# Reading a nanobody interface on bleomycin resistance protein

The target is a bacterial bleomycin resistance protein. Its sequence is: MSKLVAARQVLAVKDLAVSVAFYRDGLGFSIDFASEDWCFLSRDGVQLMLGHCPNALPAAQIGDHAYFAYIEVEAVDDLHAELCARGLAALPPPEDKPWGMREFMLSTPDGHRIVFGQETDAA

Our binder is a 123-residue nanobody, which starts as: EVQLVESGGGLVQPGGSLRLSCAASGFTIDNSSLIGWVRRAPGKGEELVAYLIGPNYFTWYADSVKGRFTISADISKNTAYLQMNSLRVEDTAVYYCARLTFDEDVKVVADYWGQGTLVTVSS

Co-folded model of the target and the binder:
């Protein structure tokens, strides 16, 4: 019997050094593995694989939710404050959404969109 | 050919301020550029002081300078800056502007350096 065990986000990045600096120092990820063309990062239970693809289309040009990551968070307002304190510019504040989540979004240097969301107390 | 030319160093008293400039040529400072300042004090190794990803995207500071130094860039002048306030004797060093990458051990290193500008903080 086979079993699906986990999923990891695989992201094409134009400049690996820029992206590693952003995720490590900007978003607080730890580096689990690095080579010339790959860097694997994690924070808590969230795992990313960055692949060096200097000739790939920029993520923003693909123009769809397909490159979008949604990361569920505990204490989303604290995360937002942390990311601002780390040096991220002009992050929009978290907002309550009609689908029961409080969330904010950022774009990475490669144009990947990441939403961080926390369930609201709508019991 | 990539060149980085620093200016603005000099002698200043403790508590004083200086603004360093780094004129870049051979590449364009843009929103995906990883540029920073590294300093070397007499008899000491290199210390990464600050870097940015693009002029308005992300800024990072070493704990030793956080709150006192501000890194910035002006795309129209293709120039990066380091505003140094509340200077201390231990800030005395040669300051190098650098275009940054990382090595095989995932440490931030410079792939291009300027000639350096001397900052001396003394009574």
């Amino acid at each position: 019997m086979s079993k699906l065990v986990a999923a990891r986000q695989v992201l094409a990045v134009k400049d690996l050094a820029v992206s590693v600096a952003f995720y490590r120092d900007g978003l607080g990820f730890s580096i689990d593995f690095a080579s010339e063309d790959w860097c694997f990062l994690s924070r808590d239970g969230v795992q990313l694989m960055l692949g060096h693809c200097p000739n790939a289309l920029p993520a923003a040009q693909i123009g769809d939710h397909a490159y979008f990551a949604y990361i569920e968070v505990e204490a989303v307002d604290d995360l937002h404050a942390e990311l601002c304190a780390r040096g991220l510019a002009a992050l929009p504040p978290p907002e309550d959404k009609p689908w029961g989540m409080r969330e904010f979004m950022l774009s990475t240097p490669d144009g990947h969109r990441i939403v961080f969301g926390q369930e609201t107390d709508a019991a | 050919e990539v060149q980085l030319v620093e200016s603005g160093g000099g002698l200043v008293q403790p508590g004083g301020s200086l603004r360093l400039s780094c004129a870049a040529s051979g590449f364009t400072i843009d929103n995906s550029s990883l540029i920073g300042w590294v300093r070397r004090a007499p008899g000491k190794g290199e210390e990464l002081v600050a870097y940015l990803i693009g002029p308005n995207y992300f800024t990072w500071y070493a704990d030793s300078v956080k709150g006192r130094f501000t890194i910035s860039a002006d795309i129209s002048k293709n120039t990066a800056y380091l505003q140094m306030n509340s200077l201390r004797v231990e800030d005395t060093a040669v300051y190098y502007c650098a275009r940054l990458t990382f090595d095989e051990d995932v440490k931030v290193v410079a792939d291009y350096w300027g000639q350096g500008t001397l900052v001396t903080v003394s009574s």

Residues are numbered sequentially along each chain. The target site includes a helical stretch from Ala17 to Gly26, strand residues such as Ile31, and loops around Gly87 and Pro109. Every structure and binding change here comes from computation, and none has been measured.

## 1. Y51F

Binder Tyr51, in CDR2, rests against target Ala21 and hydrogen-bonds to Asp25. So if we introduce Y51F, does binding go down?

Prediction: Yes, it drops sharply. Phe51 touches both residues but cannot form the hydrogen bond, and binder Trp60 loses contact with Asp25. The missing hydroxyl is the likely cause, and Tyr51 stays.

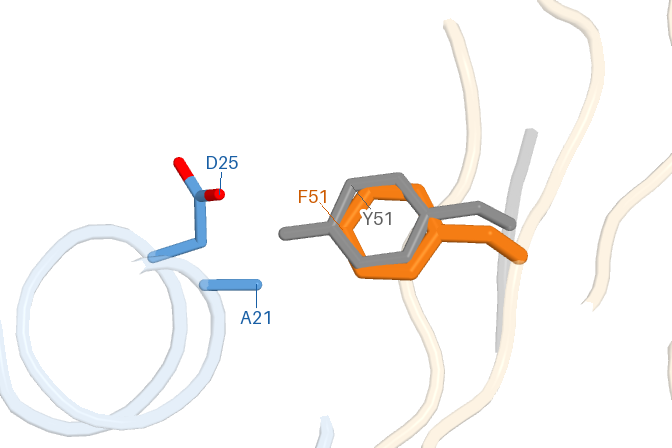
Y51F beside target Ala21 and Asp25, with the old side chain gray, the new one orange and target residues blue. In every panel, a dashed line is a polar contact in that particular model; the description keeps to bonds found in a majority of the models.

## 2. T59P

The backbone of binder Thr59, in CDR2, hydrogen-bonds to that of target Gly87. Before T59P goes on the order sheet, does it hurt binding?

Prediction: Yes, binding suffers badly, and we keep Thr59. The mutant cannot be placed reliably on the target, so its contacts are unknown. Proline lacks an amide hydrogen and restricts the backbone, either of which could disrupt the pairing.

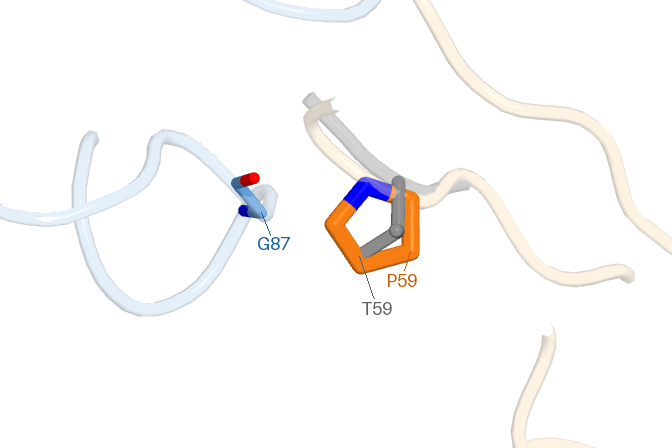
T59P laid onto the earlier design's pose, beside target Gly87.

## 3. Y57I

Binder Tyr57, in CDR2, touches target Phe22, Thr108 and Pro109. It hydrogen-bonds to the backbones of Ser107 and Thr108, while its own backbone pairs with Ala89. If the design acquires Y57I, which way would binding move?

Prediction: Upward, most likely. Ile57 keeps Phe22, Pro109 and the Ala89 bond while giving up Ser107 and Thr108. A compact hydrophobe may fit this spot well enough to outweigh the lost bonds. This mutant becomes the working design.

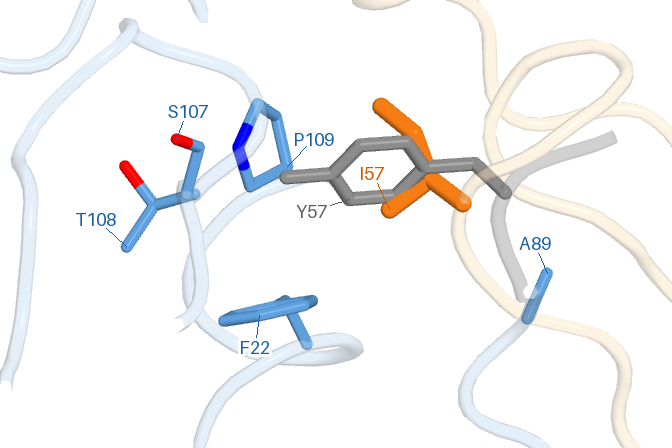
Y57I among target Phe22, Ala89, Ser107, Thr108 and Pro109.

## 4. F102L

Binder Phe102, in CDR3, now lies against target Ala17, Val20, Ala21 and Arg24. Would F102L hurt the binder's grip?

Prediction: No, it would improve it. Leu102 touches only Ala17 and Val20, and binder Leu34 loses Ala17, so the contacts alone do not explain the gain. Perhaps leucine sits more easily on the helix. We carry it forward.

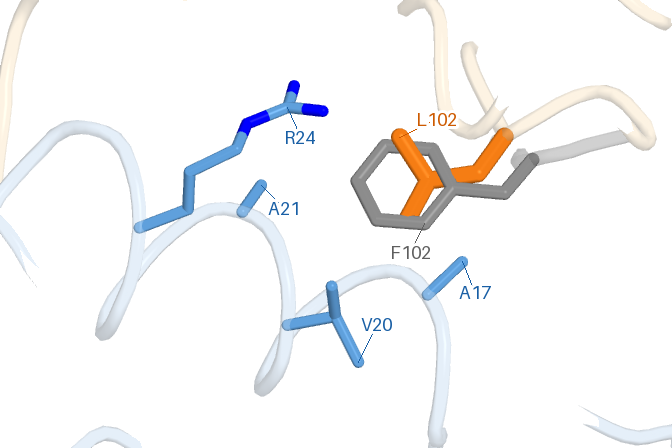
F102L against target Ala17, Val20, Ala21 and Arg24.

## 5. S32F/I57L

Binder Ser32, in CDR1, only grazes target Lys14 and Val18, while binder Ile57 meets Phe22, Pro109 and the Ala89 backbone. Does S32F/I57L reduce affinity?

Prediction: No, affinity seems steady. Phe32 reaches target Lys14, Pro109 and Asp110. Leu57 loses Phe22, which binder Phe58 picks up, and binder Ile53 loses Val18 and Pro109. Gains and losses may cancel, and neither swap is kept.

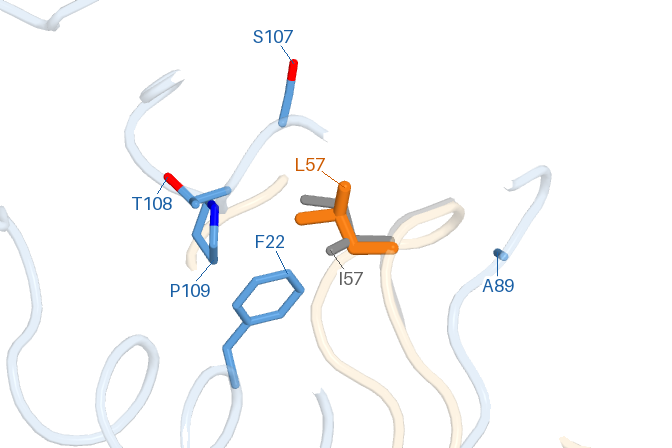
I57L, one of the two swaps, near target Phe22, Ala89 and Pro109.

## 6. I53L

Binder Ile53, in CDR2, nestles among target Val18, Ala21, Phe22 and Pro109. Which direction does binding move with I53L?

Prediction: Steeply downward. Leu53 loses only Ala21, a modest change for so large an effect. Since the two side chains are isomers, the position of the branch probably matters here. Ile53 stays.

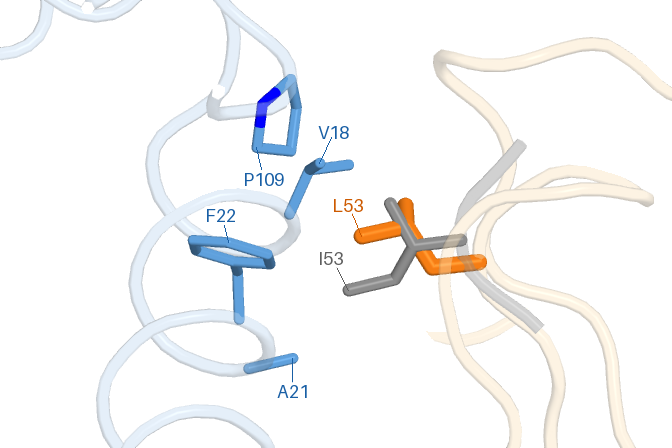
I53L among target Val18, Ala21, Phe22 and Pro109.

## 7. I57L

Return to binder Ile57, which touches target Phe22 and Pro109 and pairs with Ala89. If we introduce I57L alone, does binding go down?

Prediction: No, it holds steady. Leu57 retains Pro109 and the backbone bond, while binder Ile53 loses Val18. Binder Phe58 again takes over Phe22, which may compensate. The working design keeps Ile57.

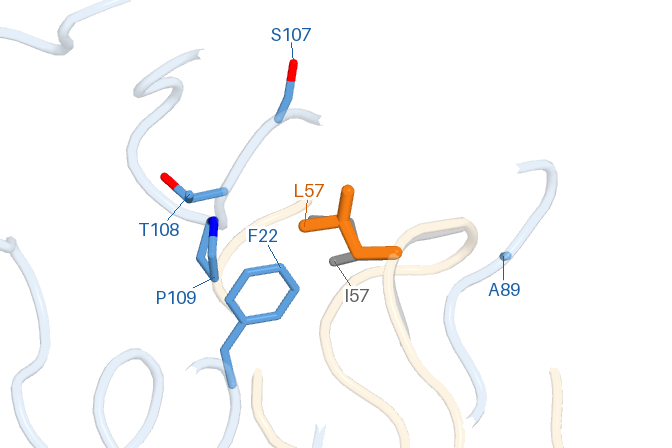
I57L near target Phe22, Ala89 and Pro109.

## 8. S32N/V106E

Binder Ser32 skims target Lys14 and Val18. Binder Val106, in CDR3, touches target Ile31 and hydrogen-bonds through its backbone to Arg24. Before we order S32N/V106E, does it hurt binding?

Prediction: No, it helps, and both swaps join the working design. Asn32 rests on target Pro109 and hydrogen-bonds to its backbone and to Asp110. Binder Asn31 also gains Pro109, while Ile53 loses Val18. Glu106 repeats valine's contacts. The new polar bonds are a plausible explanation, but this pair cannot separate the two swaps.

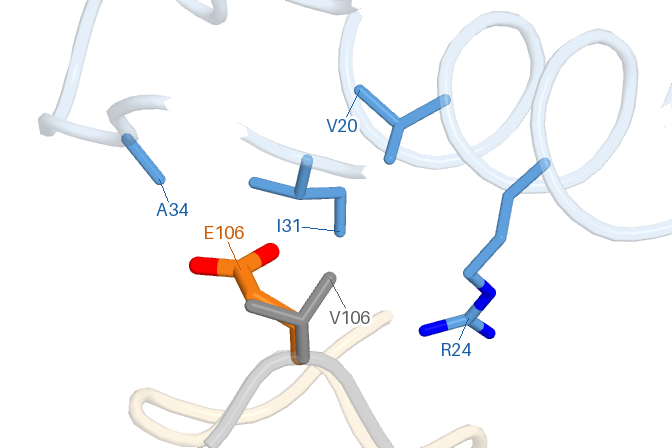
V106E, one of the two swaps, near target Val20, Arg24, Ile31 and Ala34.

## 9. N32F/L102N

Binder Asn32 bonds to target Pro109 and Asp110, and binder Leu102 covers Ala17 and Val20. Suppose the working design acquires N32F/L102N: where would binding move?

Prediction: Downward, most likely. Phe32 touches Lys14 and Asp110 without hydrogen bonds, and binder Asn31 loses Pro109. Asn102 bonds to target Arg24 and the Ala17 backbone but gives up leucine's hydrophobic packing. Either swap could be responsible, and we keep neither.

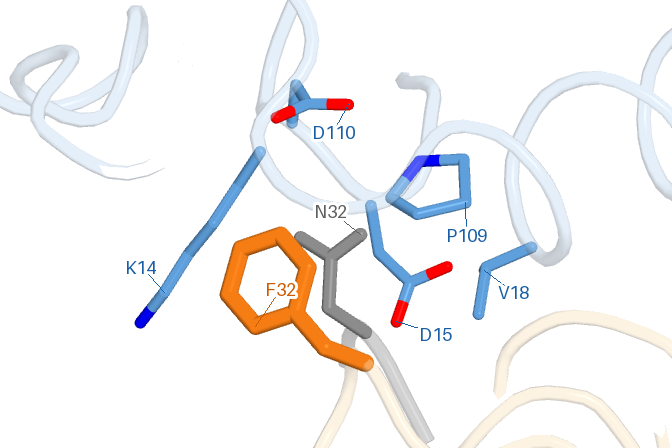
N32F, one of the two swaps, near target Lys14, Pro109 and Asp110.

## 10. L34W/L102F

Binder Leu34, in CDR1, touches target Val18, and binder Leu102 sits on Ala17 and Val20. Would L34W/L102F weaken the grip?

Prediction: No, binding should hold steady. Trp34 spans Ala17, Val18 and Ala21, and Phe102 adds Ala21 and Arg24. However, binder Asn32 loses its bond to Asp110, and Glu106 its bond to Arg24. Extra packing may merely offset those losses, and the pair is set aside.

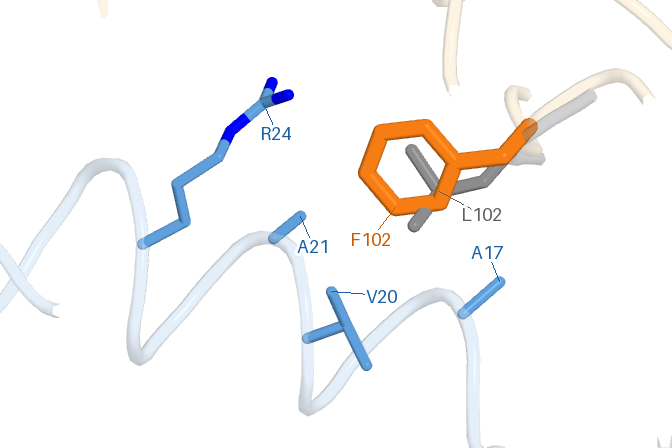
L102F, one of the two swaps, against target Ala17, Val20, Ala21 and Arg24.

## 11. E106K

Binder Glu106 leans on target Ile31, with its backbone bonded to Arg24. Does the charge reversal E106K reduce affinity?

Prediction: No, affinity seems unchanged. Lys106 makes the same contacts, suggesting that charge matters little here. Glu106 stays.

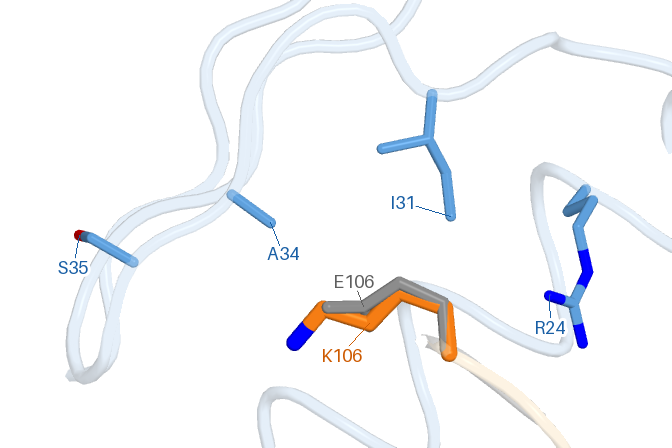
E106K near target Arg24, Ile31, Ala34 and Ser35.

## 12. V108L

Binder Val108, in CDR3, only brushes target Arg24 and Asp25. Which way does binding move with V108L?

Prediction: Nowhere; it stays flat. Leu108 also approaches Ala21, but all its contacts remain marginal, probably too light to matter. We keep Val108.

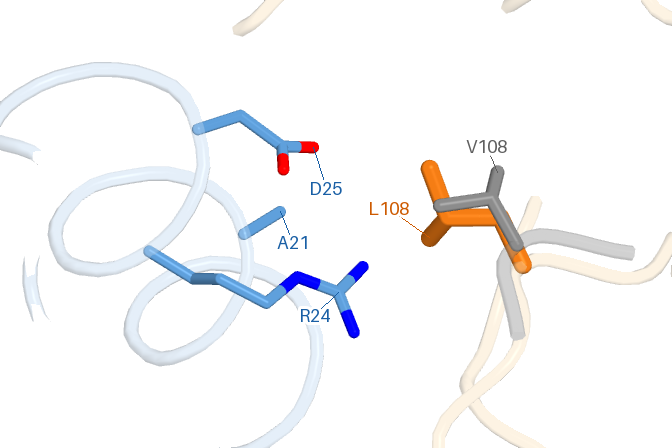
V108L near target Ala21, Arg24 and Asp25.

## 13. F58I

Binder Phe58, in CDR2, spreads across target Asp25, Gly26, Arg86, Gly87 and Leu88. So if we introduce F58I, does binding fall?

Prediction: Yes, it falls a long way. Ile58 touches only Phe22 and Leu88. The flat ring seems to bridge the helix and the Gly87 loop in a way isoleucine cannot, and Phe58 stays.

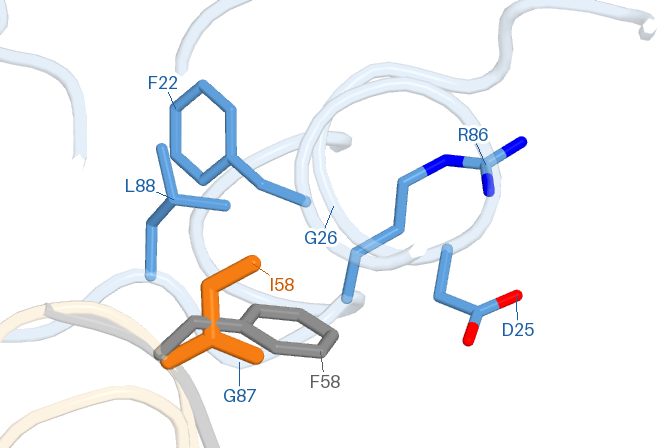
F58I among target Phe22, Asp25, Gly26, Arg86, Gly87 and Leu88.

## 14. E106G

Binder Glu106 has its Ile31 contact and its backbone bond to target Arg24. Before ordering E106G, which removes the side chain, should we expect harm?

Prediction: No, it is essentially neutral. Gly106 loses Ile31 but keeps the backbone bond, so the side chain appears dispensable. This hints that Asn32 drove the gain in mutant 8, although S32N is never tested alone. The working design is unchanged.

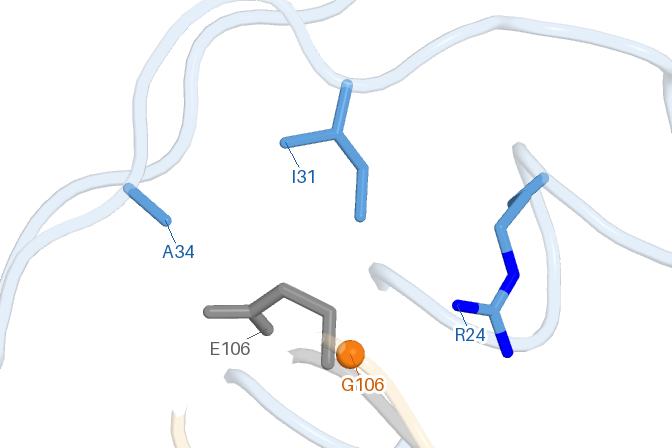
E106G near target Arg24, Ile31 and Ala34.

## 15. L34I/I57Y

Binder Leu34 touches target Val18, and binder Ile57 meets Phe22, Pro109 and the Ala89 backbone. If the working design acquires L34I/I57Y, where would binding go?

Prediction: Most likely down. Ile34 still touches Val18. Tyr57 lies against Ser107, Thr108 and Pro109 but loses Phe22 and the Ala89 bond, and binder Asn32 loses its hydrogen bonds. Tyrosine may unsettle this region, consistent with mutant 3, though L34I could contribute. Neither swap is kept.

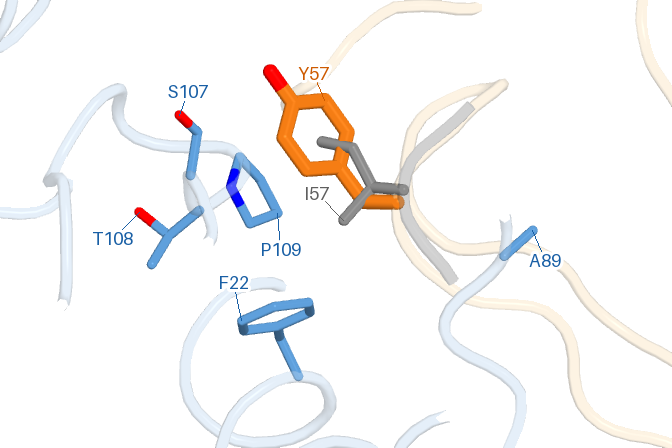
I57Y, one of the two swaps, among target Phe22, Ala89, Ser107, Thr108 and Pro109.

## What this target wants

The best design is mutant 8, which carries S32N/Y57I/F102L/V106E and is predicted to bind far better than the start, with a confidently modelled interface.

Its sequence is: EVQLVESGGGLVQPGGSLRLSCAASGFTIDNNSLIGWVRRAPGKGEELVAYLIGPNIFTWYADSVKGRFTISADISKNTAYLQMNSLRVEDTAVYYCARLTLDEDEKVVADYWGQGTLVTVSS

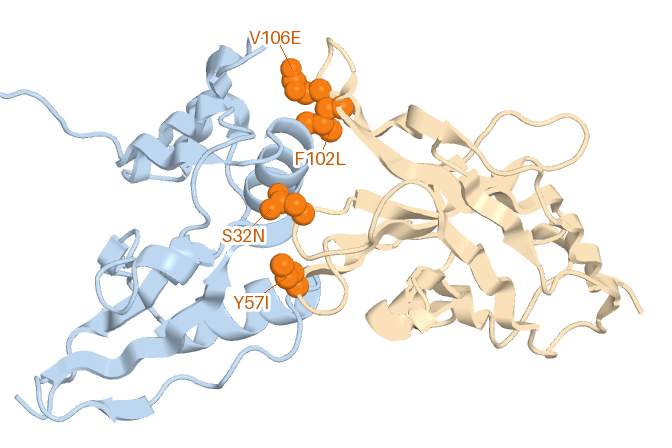
The final complex, with the target pale blue, the binder pale orange and side chains that differ from the start as orange spheres.

The predictions favor an interface built on the binder's CDR2. Tyr51 offers a hydroxyl to target Asp25, Ile53 fits between the helix and Pro109, Phe58 lays a ring across Gly26 and Gly87, and Thr59 pairs its backbone with Gly87.

Around that core, they favor isoleucine or leucine at binder position 57 and leucine at 102, though Phe102 is tolerated alongside Trp34. Position 32 probably benefits from asparagine's hydrogen bonds to target Pro109 and Asp110. Binder position 106 accepts either charge or glycine, and 108 takes valine or leucine.

The predictions argue against removing the hydroxyl at 51, shifting the branch at 53, returning to tyrosine at 57, trading the ring at 58 for isoleucine, or placing proline at 59.